# Shaping a nanobody against a PqqD family protein

A phenylalanine projects from a helix of the target, a PqqD family protein from Microcoleaceae, offering its aromatic ring to a binder. The site continues along that helix, over polar and charged side chains, and onto a neighbouring strand. The binder is a 117-residue nanobody.

Target sequence: MPKFYIPKYVTTTILEDVIILMDLRKNTYYALKDSAVEFWQALEKYDSFDLAINEVSKSYNASKDVIKKDMENFVFSLLKAGLLDRRPTGI

Starting nanobody: QVQLVESGGGLVQAGDSLRLSCAASGRTYSLLSMGWFRQAPGKERERVASIDLYINSPDYADSVKGRFTISRDNAKRTLYLQMNTLKPEDTAVYYCAAEEDREWAYWGQGTQVTVSS

Predicted starting complex, target first:
Amino acid sequence: MPKFYIPKYVTTTILEDVIILMDLRKNTYYALKDSAVEFWQALEKYDSFDLAINEVSKSYNASKDVIKKDMENFVFSLLKAGLLDRRPTGI
Amino acid sequence: QVQLVESGGGLVQAGDSLRLSCAASGRTYSLLSMGWFRQAPGKERERVASIDLYINSPDYADSVKGRFTISRDNAKRTLYLQMNTLKPEDTAVYYCAAEEDREWAYWGQGTQVTVSS
């Protein structure tokens, strides 16, 4: 699985049950809610996508295939918005 | 597996506002995005606005930026389109749609919006 990186221009703030992601380049922010909060925290904590999936799967009474598909969708949304990168720098 | 039902269309005058609603039912938890599309007579269907359900990021067609606002009520499983400063060129059938597996797989029946000058 490819490794993903959180760009340096992306900051996080926890506000109650929501994580606010801020893109400092655009002065734009996004709200992560529900399962997206857990997905983001797993991506922050673990070095690989597969490790993040495994840990999230332990928390849910759902198949790993379902969790994998949901996390792939989540990663796709982040990549499209520039909140995640496949490279270590924010190019 | 997902059913979408639009409401709120009608006949209005240029400059008026309308709010469209889309009630979603069924297995909505695997959806990536929801959005509004429109089709005027003799034209191809076009995306008007969409919202990513994971990061709550709206995106708008250039022709409606600043006039239309997409929003969502998770508790009611309802998608809204607030249409302000309506123009005759906004006349179209408006469709609610939902994206699954990177395709706009689910569509409502459409609601007619007619803007007279």
């Amino acid at each position: 699985m490819p490794k993903f990186y959180i760009p340096k221009y992306v900051t996080t703030t926890i506000l109650e049950d929501v994580i606010i992601l801020m893109d400092l380049r655009k002065n734009t922010y996004y709200a992560l809610k529900d399962s997206a909060v857990e997905f983001w925290q797993a991506l922050e904590k673990y070095d690989s996508f597969d490790l993040a999936i495994n840990e999230v799967s332990k928390s849910y009474n759902a198949s790993k295939d379902v969790i994998k598909k949901d996390m792939e969708n989540f990663v796709f949304s982040l990549l499209k918005a520039g909140l995640l990168d496949r490279r270590p720098t924010g190019i | 597996q997902v059913q979408l039902v639009e409401s709120g269309g009608g006949l209005v005058q240029a400059g008026d506002s309308l709010r469209l609603s889309c009630a979603a039912s069924g297995r909505t938890y695997s959806l990536l995005s929801m959005g509004w599309f429109r089709q005027a007579p003799g034209k191809e269907r076009e995306r008007v606005a969409s919202i990513d359900l994971y990061i709550n990021s709206p995106d708008y067609a250039d022709s409606v930026k600043g006039r239309f606002t997409i929003s969502r009520d998770n508790a009611k499983r309802t998608l809204y389109l607030q249409m302000n400063t309506l123009k005759p060129e906004d006349t179209a059938v408006y469709y609610c749609a939902a994206e699954e597996d990177r395709e706009w797989a689910y569509w409502g029946q459409g609601t007619q919006v007619t803007v007279s000058s």

Every structure here, and every gain, loss or tie, is a computational estimate rather than a measurement. Numbering runs sequentially along each chain and follows no antibody scheme. Each mutant is made from and compared with the template, the best design so far.

## Y54F and S57Q

Do Y54F and S57Q together help or harm binding?

Prediction: They harm it greatly. In the binder's CDR2, Tyr54 rests against target Asn73 and Phe74, and Ser57 against target Tyr30. The mutant removes a hydroxyl at one position and lengthens the other. It has no reliable docked model, and neither change can be singled out.

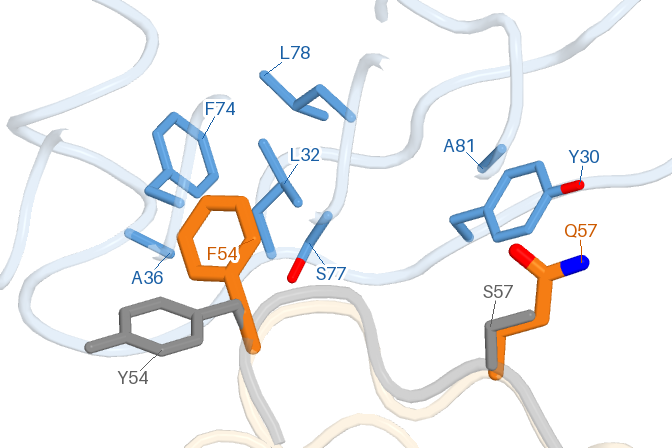
Y54F and S57Q overlaid on the template's pose near target Tyr30 and Phe74, with old side chains gray, new ones orange and target residues blue. In every panel, a dashed line is a polar contact in that particular model; the discussion ignores those that don't recur across predictions.

## L32E and D52S

Are L32E and D52S tolerated without loss of affinity?

Prediction: No, much affinity is lost. The binder's Leu32, in CDR1, lies against target Asn73 and Phe76, while its Asp52, in CDR2, hydrogen-bonds to target Ser77. The mutant cannot be placed with confidence. A charge beside the aromatic ring, a shorter hydrogen-bond partner, or both could be responsible.

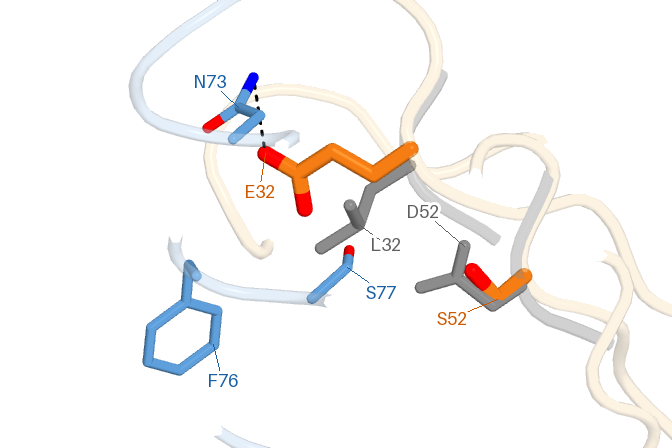
L32E and D52S with target Asn73, Phe76 and Ser77.

## R102K

What is the binding verdict on R102K?

Prediction: Favorable, with stronger binding. In the binder's CDR3, lysine leans on target Phe76 just as arginine does. Both offer a long chain with a positive tip, and the contacts do not explain the gain. R102K joins the template.

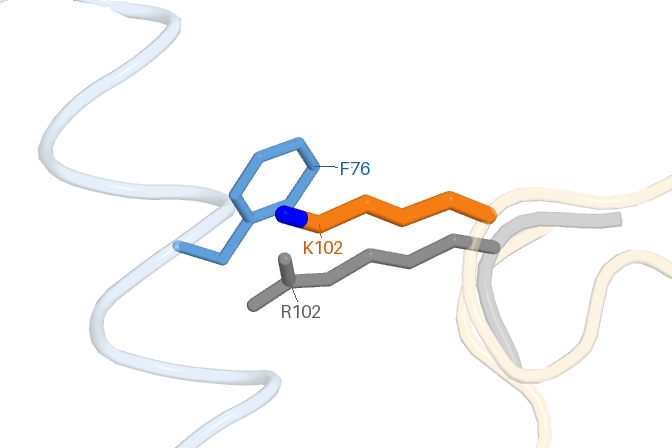
R102K beside target Phe76.

## K102N

Does K102N disrupt association with the target?

Prediction: Yes, severely. Binder Lys102 touches target Phe76, whereas the asparagine mutant finds no convincing pose. A short, neutral amide probably cannot replace a long, positive side chain against the ring.

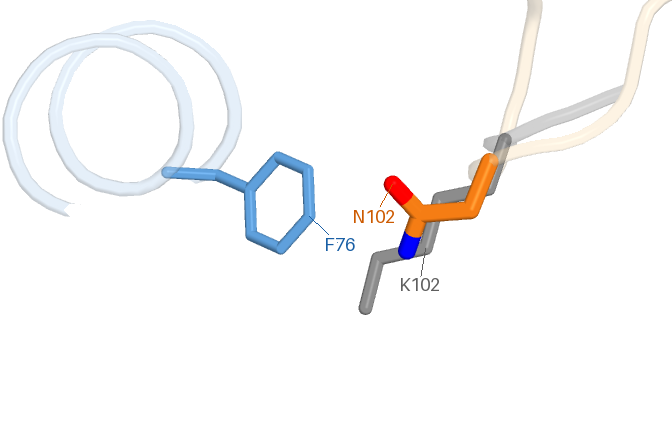
K102N beside target Phe76.

## Y54P

True or false: Y54P would boost affinity.

Prediction: False; affinity falls steeply. In this template, binder Tyr54 hydrogen-bonds to target Asp70 and Asn73 and lies against both, as well as Phe74. Proline gives up the ring and hydroxyl and constrains the backbone. In this sequence context, no dependable complex emerges.

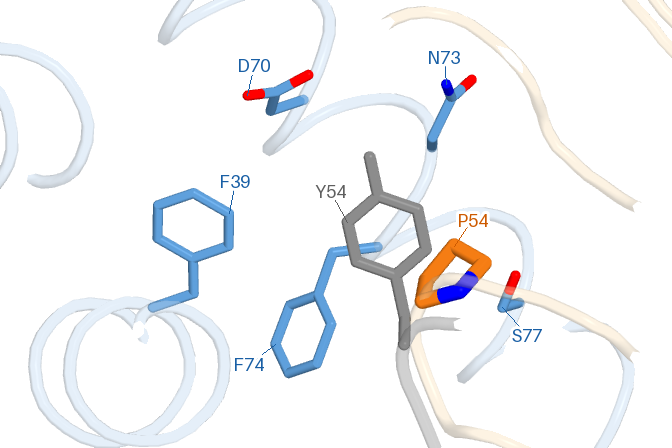
Y54P with target Asp70, Asn73, Phe74 and Ser77.

## I55L and N56R

Do I55L and N56R help or harm binding?

Prediction: They harm it. In the binder's CDR2, Ile55 nestles against target Tyr30, Leu32 and Ser77; leucine trades the target's Leu32 for its Leu83. Binder Arg56 keeps the asparagine's hydrogen bond to the backbone of target Ala31 but presses a positive charge against target Lys33. Altered packing and repulsion are both plausible costs.

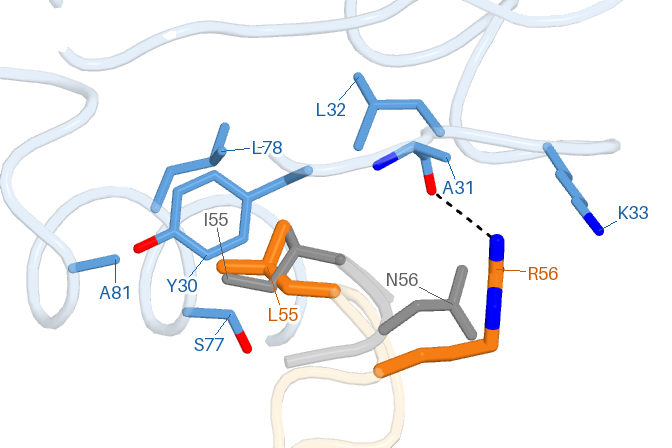
I55L and N56R with target Tyr30, Ala31, Leu32 and Lys33.

## L32S

Is L32S tolerated without loss of affinity?

Prediction: No, the loss is large. Binder Leu32 covers target Asn73 and Phe76, while serine makes no lasting contact. This change stands alone, so it suggests that the helix needs nonpolar bulk here.

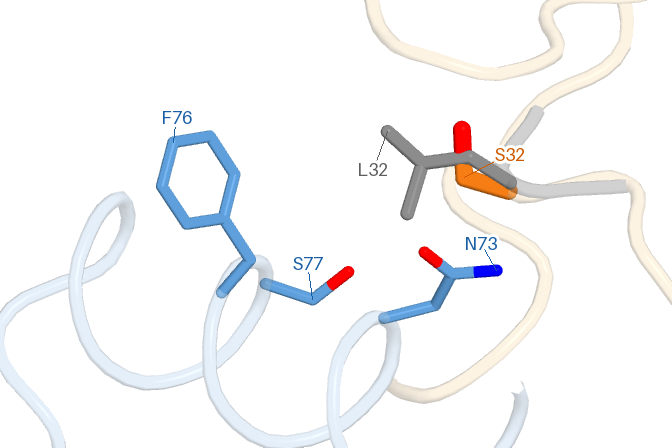
L32S with target Asn73, Phe76 and Ser77.

## D52W and Y54F

What is the verdict on D52W with Y54F?

Prediction: Very unfavorable, with much weaker binding. Tryptophan replaces the binder's small acidic partner for target Ser77, and phenylalanine lacks the hydroxyl that Tyr54 offers near target Asp70 and Asn73. Crowding or lost hydrogen bonds may matter, but there is no trustworthy pose to tell them apart.

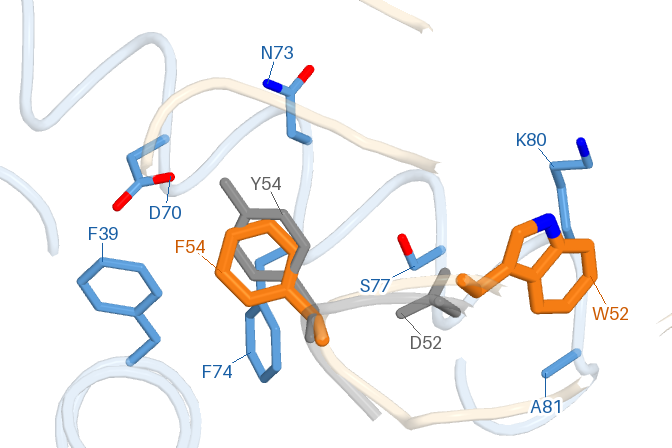
D52W and Y54F with target Asp70, Asn73, Phe74 and Ser77.

## L31A and N56S

Do L31A and N56S disrupt association?

Prediction: Yes, badly. Binder Leu31, in CDR1, has no persistent target contact, while binder Asn56 hydrogen-bonds to the backbone of target Ala31. With both shortened, the docking becomes uncertain. Leu31 might support its own loop, but the pair leaves the cause open.

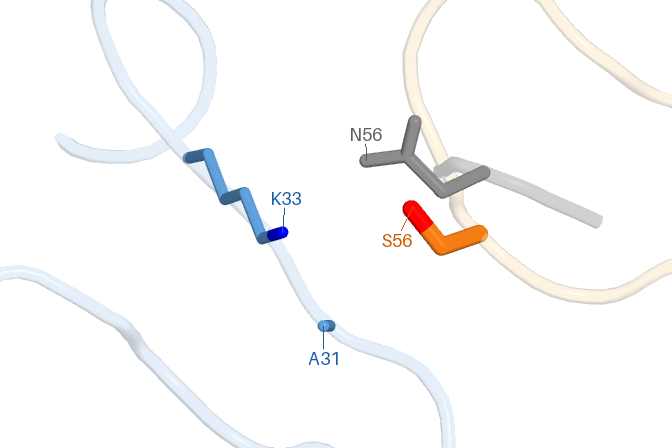
N56S near target Ala31 and Lys33.

## I55T

True or false: I55T would raise affinity.

Prediction: False; it drops sharply. Binder Ile55 sits against target Tyr30, Leu32 and Ser77, and the threonine mutant has no secure placement. Threonine keeps the branching but is smaller and polar, which probably suits this largely hydrophobic patch poorly.

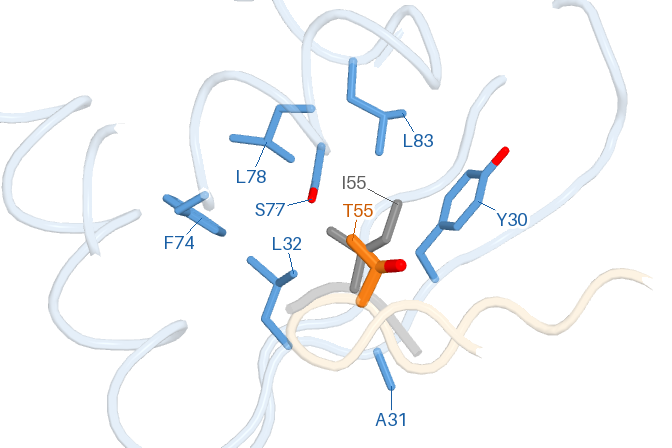
I55T overlaid on the template's pose, near target Tyr30, Leu32 and Ser77.

## Y29H

Does Y29H help or harm binding?

Prediction: It does great harm. Tyr29, in the binder's CDR1, rests on target Val66. With histidine, no credible binding arrangement is found. Its smaller, more polar ring is probably a poor partner for valine's methyl groups.

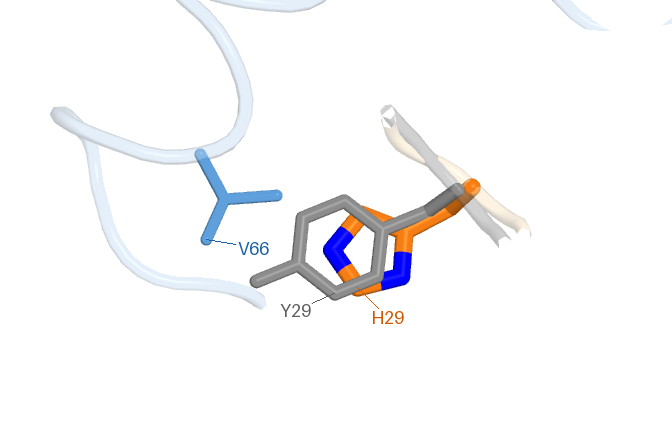
Y29H overlaid on the template's pose, beside target Val66.

## Y29F

Is Y29F tolerated without loss of affinity?

Prediction: Yes, with affinity about unchanged. Binder Phe29 meets target Val66 as tyrosine does. Together with the histidine result, this suggests that the six-membered carbon ring matters and the hydroxyl is dispensable. The template keeps Tyr29.

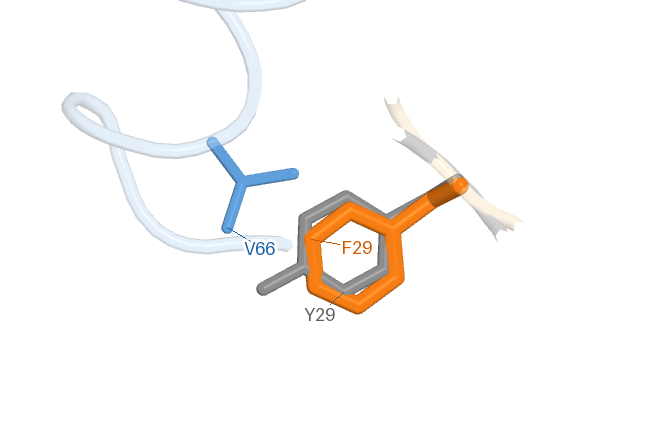
Y29F beside target Val66.

## L32V

What is the binding verdict on L32V?

Prediction: Unfavorable, with weaker binding. Binder Val32 still touches target Asn73 but no longer reaches Phe76. Nearby, binder Tyr54 loses its hydrogen bond to target Asn73 and gains one to the backbone of Asp70, while binder Ile55 leaves target Ser77. Valine costs less than serine, suggesting that both nonpolar character and reach count.

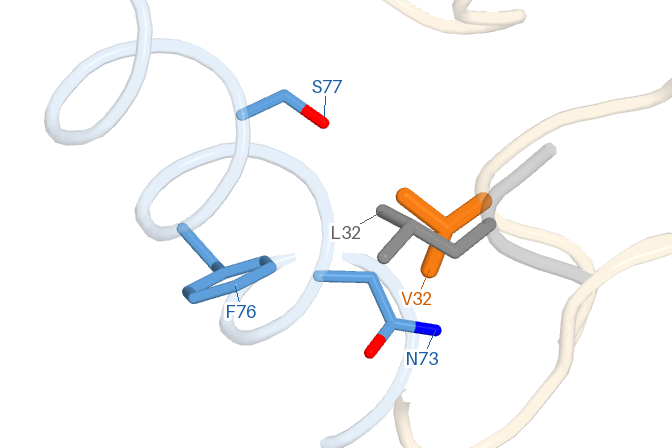
L32V with target Asn73, Phe76 and Ser77.

## S30G

Does S30G disrupt association?

Prediction: No, it promotes association. Ser30, in the binder's CDR1, touches target Lys69 and makes a backbone hydrogen bond to target Asn73. Glycine drops the Lys69 contact and keeps the bond. Its backbone freedom may let the loop settle against the helix, though the contacts do not establish that. S30G is carried forward.

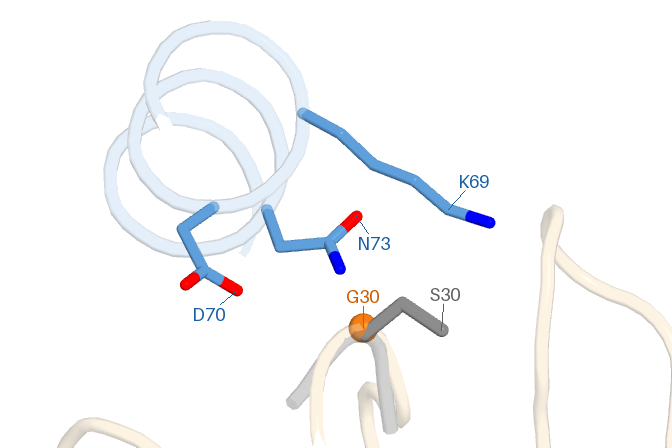
S30G with target Lys69, Asp70 and Asn73.

## I55W

True or false: I55W would boost affinity.

Prediction: False; affinity goes far down. Binder Ile55 now fits among target Tyr30, Leu32, Ser77 and Leu78. The tryptophan mutant yields no reliable complex, probably because its double ring is too bulky for the space between strand and helix.

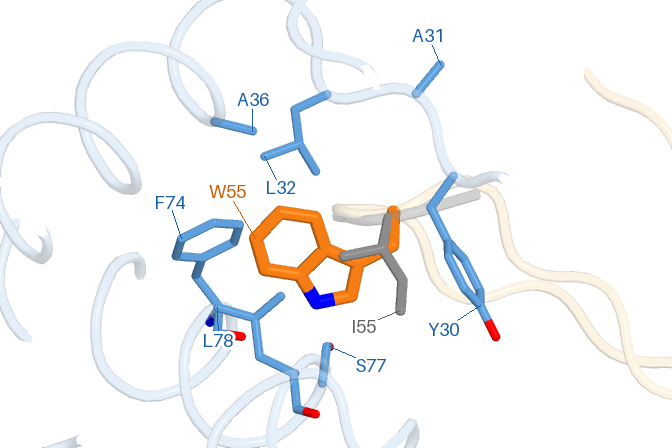
I55W overlaid on the template's pose, near target Tyr30, Leu32, Ser77 and Leu78.

## L31Q and K102L

Do L31Q and K102L help or harm binding?

Prediction: They harm it severely. Binder Leu31 only grazes target Asn73, and binder Lys102 lies on target Phe76. The mutant makes the former polar and strips the charge from the latter, and its pose is unresolved. The result fits a preference for a long, positive residue at binder position 102, but L31Q could also be responsible.

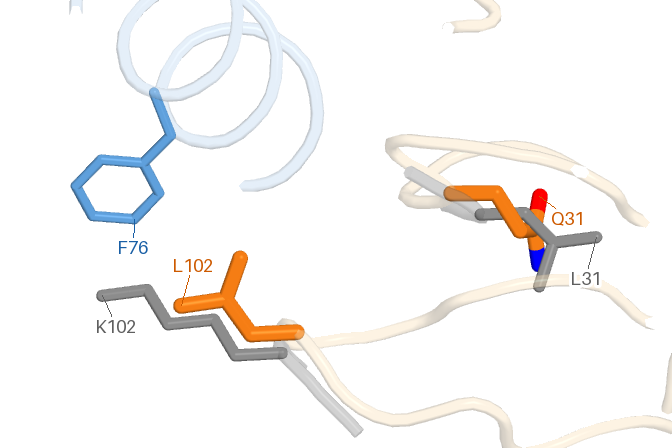
L31Q and K102L, with target Phe76.

## G30S and N56G

Are G30S and N56G tolerated without loss of affinity?

Prediction: No, affinity is lost. The restored binder Ser30 keeps the backbone bond to target Asn73, but binder Gly56 loses its hold on target Ala31. Binder Ile55 also parts from target Leu32, and binder Ser57 from target Tyr30. Undoing S30G may explain the decline, and a looser CDR2 may add to it.

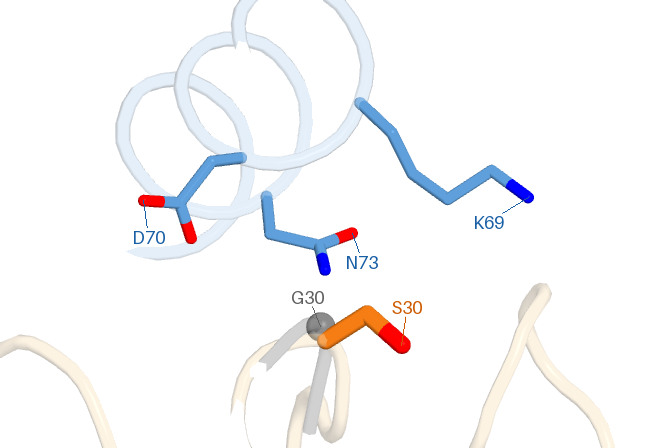
G30S with target Lys69, Asp70 and Asn73.

## I55V

What is the binding verdict on I55V?

Prediction: Unfavorable, as binding weakens. Binder Val55 retains target Tyr30 and Leu78 but loses the isoleucine's contacts with target Leu32 and Ser77. One carbon shorter, it appears to underfill the patch, though it costs less than the polar threonine or the bulky tryptophan.

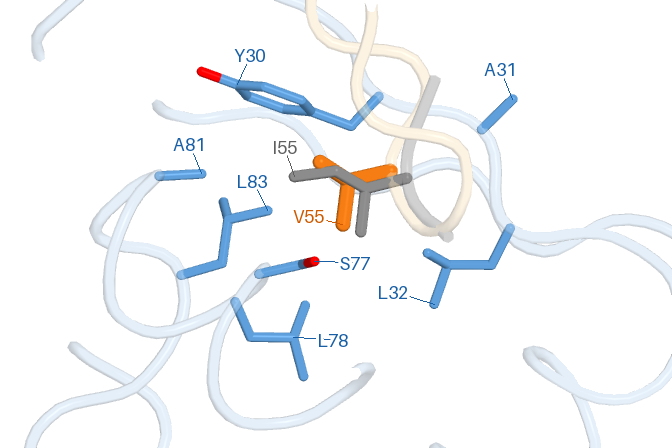
I55V with target Tyr30, Leu32, Ser77 and Leu78.

## Y54P and N56E

Do Y54P and N56E disrupt association?

Prediction: No, association is strengthened. Binder Pro54 gives up tyrosine's hydrogen bonds to target Asp70 and Asn73 and sits against Asn73, Phe74 and Ser77. Binder Glu56 loses the bond to target Ala31 and has no steady partner. Elsewhere, the backbone of binder Leu31 gains a hydrogen bond to target Asn73, and binder Ser57 leaves target Tyr30.

Y54P alone is strongly unfavorable in the earlier template, so its effect seems to depend on Glu56, Gly30 or both. Glutamate might suit the nearby target Lys33, but no salt bridge is seen. Both changes are kept.

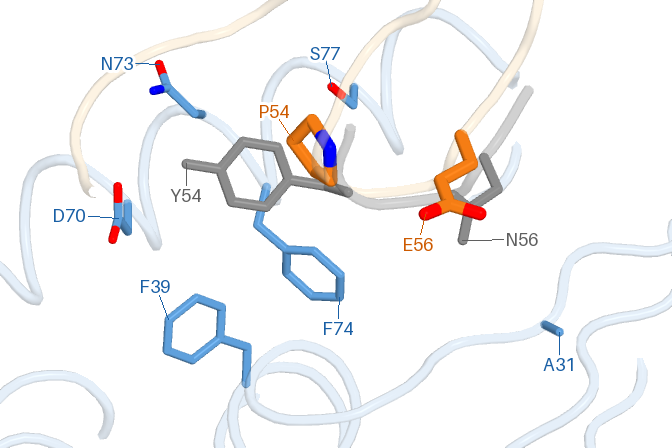
Y54P and N56E with target Ala31, Asp70, Asn73, Phe74 and Ser77.

## The resulting design

The best design overall carries S30G, Y54P, N56E and R102K. It is predicted to bind far better than the starting nanobody, with moderate confidence in the modelled interface.

Final nanobody: QVQLVESGGGLVQAGDSLRLSCAASGRTYGLLSMGWFRQAPGKERERVASIDLPIESPDYADSVKGRFTISRDNAKRTLYLQMNTLKPEDTAVYYCAAEEDKEWAYWGQGTQVTVSS

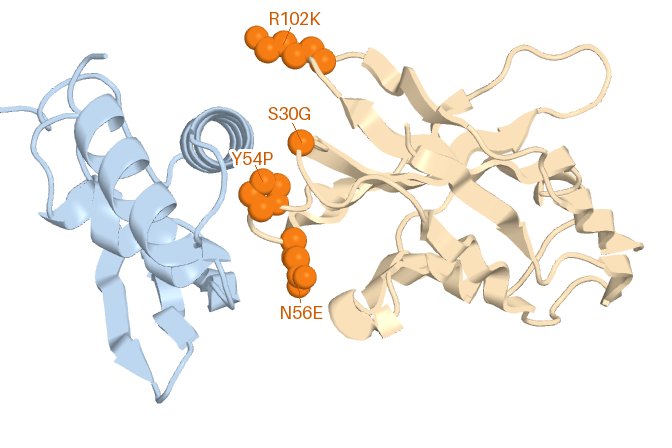
The final complex, with the target pale blue, the binder pale orange and side chains that differ from the start as orange spheres.

## What this target wants

The predictions favor well-fitted nonpolar side chains at three binder positions: tyrosine or phenylalanine at 29 for target Val66, leucine at 32 for target Asn73 and Phe76, and isoleucine at 55 for target Tyr30, Ser77 and Leu78. At binder position 102, they favor a long, positive side chain against Phe76, with lysine ahead of arginine.

Polar contacts complete the modelled interface. The backbone of binder Gly30 bonds to target Asp70 and Asn73, and that of Leu31 to Asn73. Binder Asp52 bonds to target Ser77, while binder Glu100 and Asp101 form salt bridges with target Lys69. None of these acids is changed alone, so their individual worth is unknown. Binder Pro54 is favored only in the company of Glu56 and Gly30.

The predictions argue against smaller or more polar replacements at binder positions 32 and 55, tryptophan at 55, histidine at 29 and asparagine at 102. More tentatively, they discourage a positive charge at binder position 56, next to the target's Lys33.